Designing a minibinder against MraZ

A helical tyrosine, able to offer both a ring face and hydrogen bonds, marks the binding site on the target, the transcriptional regulator MraZ from Clostridium acetobutylicum. The binder has 81 residues and meets it with two helices. All structures and outcomes here are computed, not measured.

Target: MFIGEYNHALDTKNRIIIPSKFREELGDNFILTKGLDGCLYVYPLGEWKVLEEKLKKLPLTNHNARAFVRFFFSGANEVSLDKQGRVLVPQNLIEYASINKEIISIGVSTRIEIWSKEKWVEYNESSVDMNAIAEKMSELGI

Starting binder: GNEEEEEEAEELLEEAEDLMAIMEFLAEMYMEDLRRLYEYLRRESANEEEGRRYFMRIFRRAIRTLERWYEAIMETLARAQ

Co-folded model of the target and the binder:
């Protein structure tokens, strides 16, 4: 179970610290990939396997389903922590997530999300009309 | 409509069905995450207000993502008309 928010920075060698609270459950090797909404996802290998199996159940004969699955797998890297608890972030993921310097790491149940601090602030400052959302969800049967 | 218009509409409806399948996948994933977080925070949070605010931040993010997928589906359906 990943819970909490932690502020860190990308260093000059494109490494980030994984919060010490997350390291035991994450393990020494884990998956770093593109996340939805312009963040990065970090999964323990076991949780990645579960997600991978679910993604493979999407109807791959459909163009959009193939593109969606490709989105997750094309950016996926098996990575490891160094002795100081840091991970090297591939350049394509830094660009995808628009990371300049400051980052925030967020626990979300089975995964960690890594955000540009700038994007995270913008994202959280957006208002959400819960009544409008509930109405839309009802129209979809969710 | 003529055959070309009907074929274009059918292609757009198929696209909307694909987007709906993806949205169902996302909704299931987020609801599982939210359920696990809710149960953990209710049980383990020493400060109920902090736990509630943390949950609501994650919940709002999930809803924003689903809303964007919903809008994509509705836009595709509108073009199929």
């Amino acid at each position: 179970m990943f819970i909490g928010e932690y502020n860190h920075a990308l260093d000059t060698k494109n490494r980030i610290i994984i919060p010490s609270k997350f390291r035991e459950e994450l393990g020494d090797n884990f998956i770093l990939t593109k996340g939805l909404d312009g963040c990065l996802y970090v999964y323990p290998l076991g949780e990645w396997k579960v997600l991978e199996e679910k993604l493979k159940k999407l109807p791959l004969t459909n163009h959009n389903a193939r593109a969606f699955v490709r989105f997750f797998f094309s950016g996926a890297n098996e990575v490891s922590l160094d002795k100081q608890g840091r991970v090297l972030v591939p350049q394509n993921l830094i660009e995808y997530a628009s990371i300049n310097k400051e980052i925030i790491s967020i626990g979300v149940s089975t995964r960690i999300e890594i955000w540009s601090k700038e994007k995270w602030v913008e994202y959280n400052e957006s208002s959400v009309d819960m009544n409008a959302i509930a109405e839309k969800m009802s129209e979809l049967g969710i | 409509g003529n055959e070309e218009e009907e074929e274009e509409a059918e292609e757009l409806l198929e696209e909307a069905e694909d987007l709906m399948a993806i949205m169902e996948f996302l909704a299931e994933m987020y609801m599982e995450d939210l359920r696990r977080l809710y149960e953990y925070l209710r049980r383990e949070s020493a400060n109920e207000e902090e736990g509630r605010r943390y949950f609501m931040r994650i919940f709002r993010r999930a809803i924003r993502t689903l809303e964007r997928w919903y809008e994509a589906i509705m836009e595709t359906l509108a073009r199929a008309q």

Every mutation is in the binder. Each mutant is compared with the parent sequence, the best design so far.

If R61->L + I63->F is the only difference from the starting binder, does binding remain the same?

Result: No, it is predicted to increase, and this mutant becomes the parent sequence. L61 gives up arginine's salt bridge to target E113 and settles against target W115 and Y123, aromatic surroundings that plausibly suit leucine. F63 keeps target I133 and reaches K136. Either mutation could be responsible.

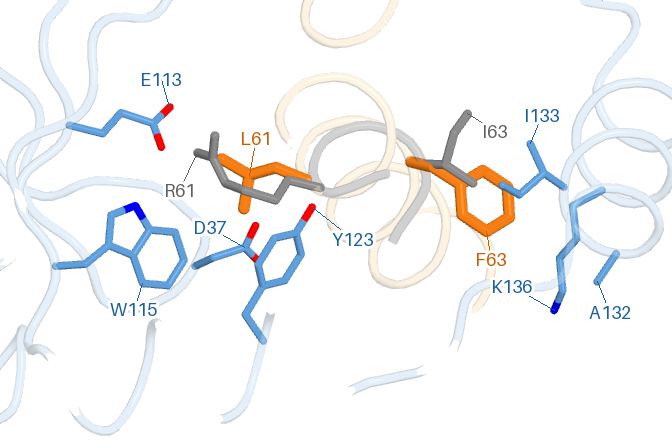
R61->L + I63->F near target W115, Y123 and I133, with old side chains gray, new ones orange and target residues blue. Throughout, dashed lines are the polar contacts of just the one model drawn; the description keeps to bonds found in a majority of the models.

Weaker or stronger: the binder with A62->L + R64->K + W69->Y + A72->M?

Result: Stronger, by prediction, and all four carry forward. L62 finds target V108. Where the parent's R64 only leans on target Y123, K64 adds hydrogen bonds to Y123 and S126 and touches V128. Y69 merely grazes target F68, which tryptophan rests against, and position 72 stays unengaged. The contacts suggest 62 and 64 as contributors.

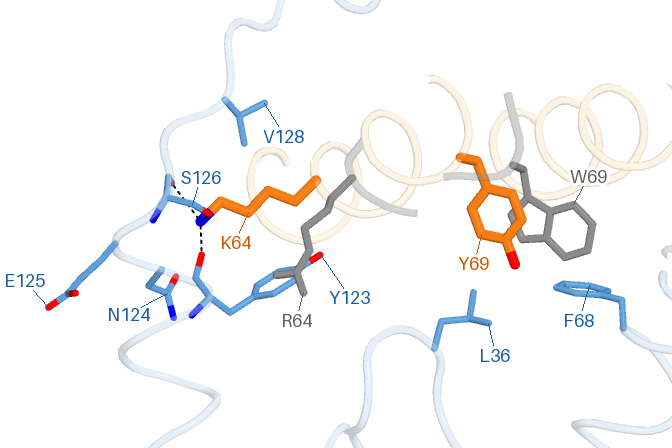
R64->K + W69->Y near target F68, Y123 and S126.

Should K64->M + R68->N be considered a gain-of-binding mutant?

Result: No, it loses predicted binding. M64 retains lysine's nonpolar contacts but not its hydrogen bonds, and N68 reduces a salt bridge with target D37 to a hydrogen bond. Either loss may matter.

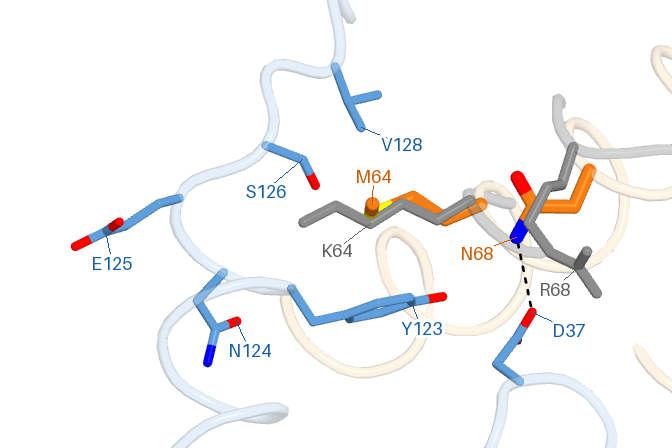
K64->M + R68->N near target D37, Y123 and S126.

Could R36->V + T65->F weaken the interaction?

Result: Yes, it is expected to weaken it greatly. V36 meets target M1, but F65 forfeits threonine's hydrogen bonds to target D37 and Y123, keeping only L36. A bulky ring probably fits this polar spot poorly.

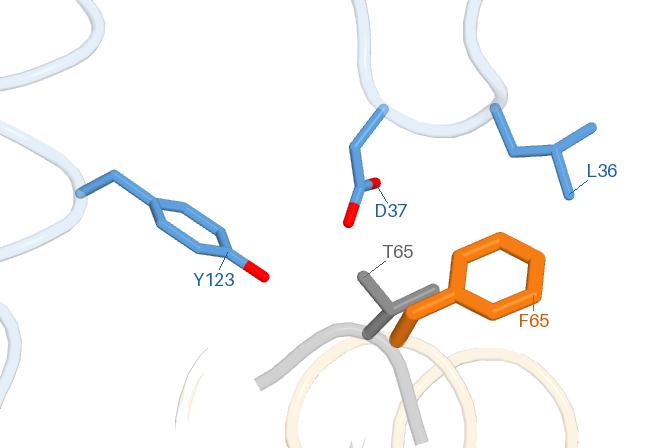
T65->F near target L36, D37 and Y123.

Does F25->Y + F63->L undermine what the parent sequence does well?

Result: Yes, predicted binding falls. F25 lies among target K54, L55, L58 and F68, whereas Y25 keeps only L58, perhaps because its hydroxyl resists burial. L63 retains target I133 and adds M130, so suspicion falls on Y25.

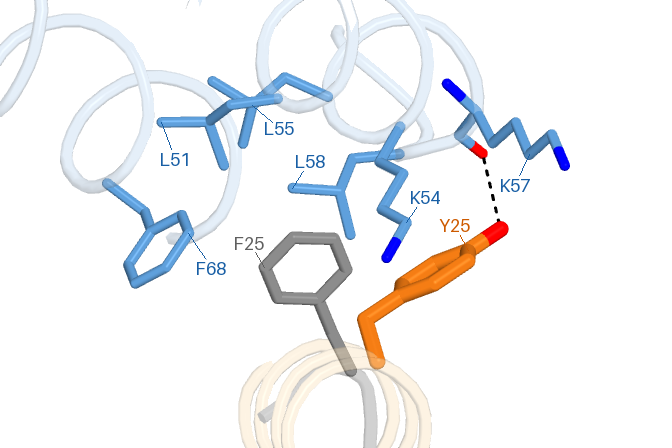
F25->Y near target K54, L55, L58 and F68.

If only K64->E + R68->Y changes, does binding remain the same?

Result: No, computed binding drops sharply. E64 loses lysine's hydrogen bonds and brings negative charge near target D37, while Y68 trades the D37 salt bridge for contact with target L36. Repulsion likely replaces attraction.

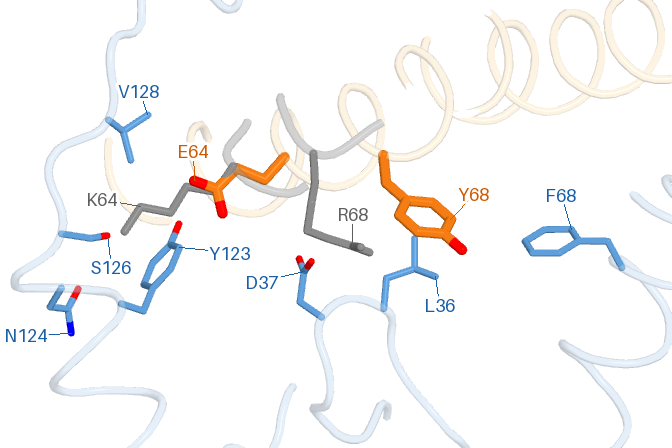
K64->E + R68->Y near target L36, D37 and Y123.

Weaker or stronger: the binder with D18->N + D33->S + R57->M + F59->L?

Result: Much weaker, by prediction. N18 loses the hydrogen bond to target N62, S33 and M57 lose salt bridges to target R111 and E5, and L59 nearly leaves target M130. New hydrogen bonds from S33 and nonpolar contacts from M57 apparently cannot compensate.

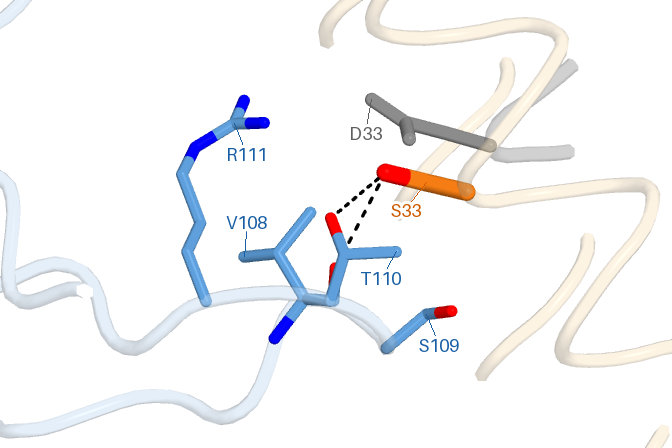
D33->S near target V108, S109, T110 and R111.

Is D18->H + L61->I a gain-of-binding mutant?

Result: No, the predicted loss is large. H18 still hydrogen-bonds to target N62 but leaves N64. I61 loses target W115, perhaps because isoleucine branches closer to the backbone. These modest changes do not fully explain the drop.

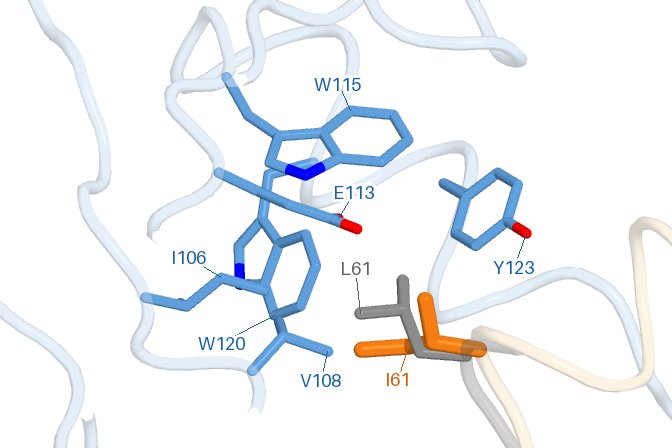
L61->I near target W115, W120 and Y123.

Could D18->L + E67->K weaken the interaction?

Result: Yes, severe weakening is predicted. L18 touches target N64 and A65 but cannot keep aspartate's hydrogen bond to N62. K67 loses target I133 and the salt bridge to K136, as might follow from reversing its charge.

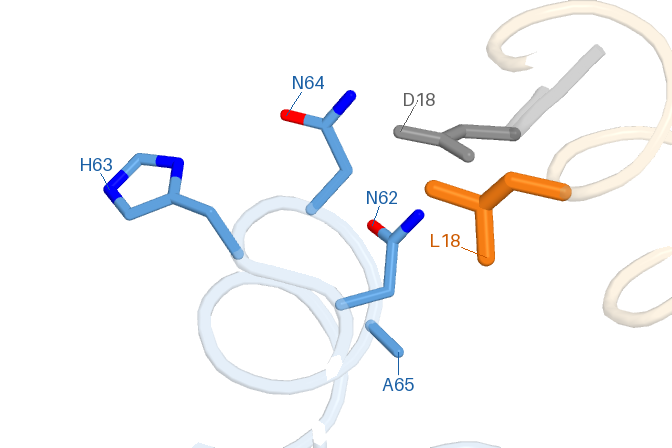
D18->L near target N62, N64 and A65.

Does I22->L + Y40->F undermine the parent sequence?

Result: Yes, modelled binding declines. L22 shifts from target N64 and F68 to L60, while F40 preserves tyrosine's contacts with target M1 and I3. Altered shape at 22 seems the likelier cause.

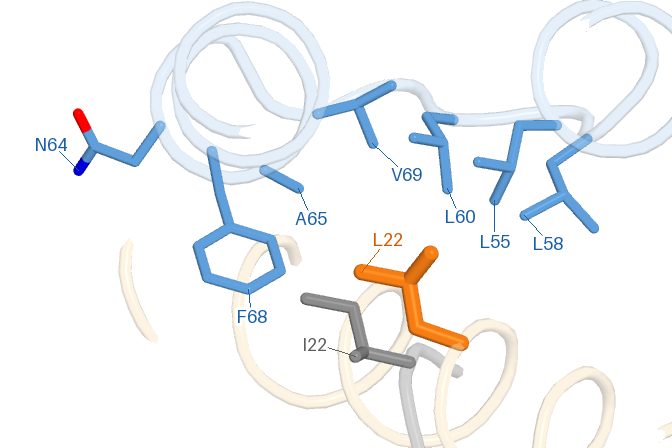
I22->L near target L60, N64 and F68.

With L26->H + K64->R as the only difference, does binding hold steady?

Result: No, it is predicted to fall steeply. The more polar H26 abandons leucine's contacts with target L36 and F68. R64 still touches target Y123 but lacks lysine's hydrogen bonds here, so equal charge need not mean equal contacts.

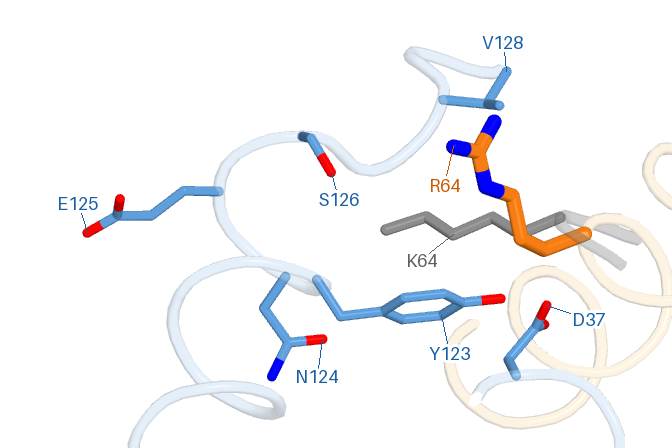
K64->R near target Y123, S126 and V128.

Weaker or stronger: the binder with D33->N + R60->Y + K64->S + E67->M?

Result: Far weaker, as computed. N33 and M67 surrender salt bridges to target R111 and K136. The short S64 hydrogen-bonds to target Y123 but misses S126 and V128. Y60 exchanges target M130 for Y123, S127 and I133, seemingly too little in return.

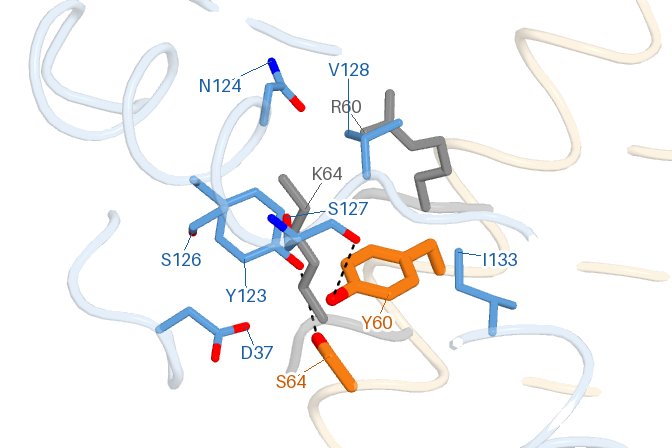
R60->Y + K64->S near target Y123, S126 and I133.

Should L37->I + E67->Q count as a gain of binding?

Result: No, predicted binding is about unchanged. I37 keeps target I3 and adds V108 and S109, while Q67 loses target I133 and the K136 salt bridge. A gain and a loss may cancel.

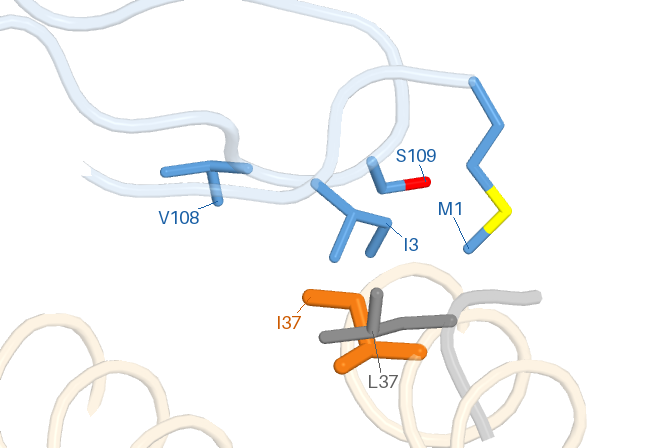
L37->I near target I3, V108 and S109.

Could E15->Y + D33->L weaken the interaction?

Result: Unlikely; it is expected to stay similar, and the parent sequence stands. L33 loses the salt bridge to target R111 but lies against S109 and T110. Y15 spreads over target N62, N64 and A65, where glutamate only brushes N64, and may offset that loss.

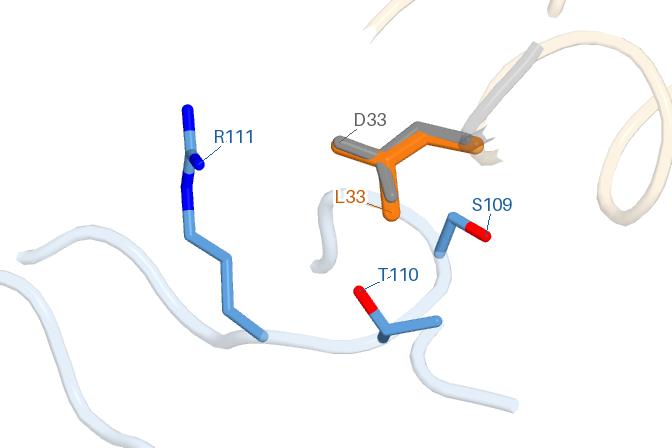
D33->L near target S109, T110 and R111.

Does M29->E + L37->I undermine what the parent sequence does well?

Result: No, it builds on it, with stronger predicted binding, and both mutations are kept. M29 hardly reaches target K54, whereas E29 forms a salt bridge with it. I37 extends from target I3 to M1, V108 and S109. Since I37 brings no net gain alongside Q67, its companion mutation appears to matter, though neither is tested alone.

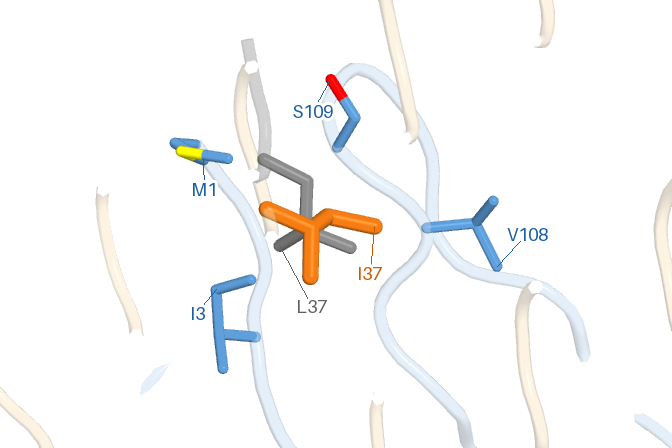
L37->I near target M1, I3, V108 and S109.

If D33->S + R68->Y is the only difference from this new parent sequence, does binding remain the same?

Result: No, it is predicted to decrease. S33 loses the hydrogen bond to target S109 and the salt bridge to R111. Y68 rests on target L36 but gives up arginine's bonds to the L36 backbone and D37. The missing charge pairs are a plausible cause.

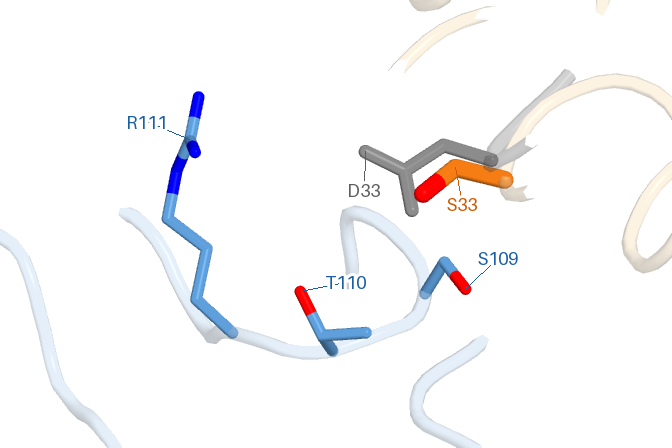
D33->S near target S109, T110 and R111.

The best design carries M29->E + L37->I + R61->L + A62->L + I63->F + R64->K + W69->Y + A72->M. It is predicted to bind far better than the start, with a confidently modelled interface.

Final binder: GNEEEEEEAEELLEEAEDLMAIMEFLAEEYMEDLRRIYEYLRRESANEEEGRRYFMRIFRLLFKTLERYYEMIMETLARAQ

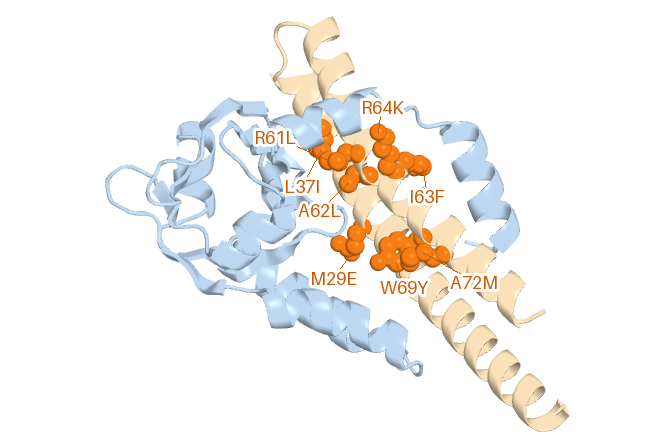
The final complex, with the target pale blue, the binder pale orange and side chains that differ from the start as orange spheres.

Because the mutations come in groups, preferences at single positions are inferences. On the binder's first helix, the predictions favor nonpolar I22, F25 and L26 against the target patch of L36, L55, L58 and F68, and a branched aliphatic residue at 37 beside target I3. Acidic D18, E29 and D33 pair with target N62, K54 and R111, although leucine at 33 is tolerated alongside Y15.

On the second helix, they favor leucine at 61 among target W115, W120 and Y123, phenylalanine at 63 on target I133, and lysine at 64 bonding to target Y123 and S126. Target D37 is best served by a small hydroxyl at 65 and arginine at 68, and target E5 by arginine at 57. The predictions argue against negative charge near target D37, positive charge facing target K136, aromatic rings at binder 65 or 68, and added polarity at binder 25 or 26.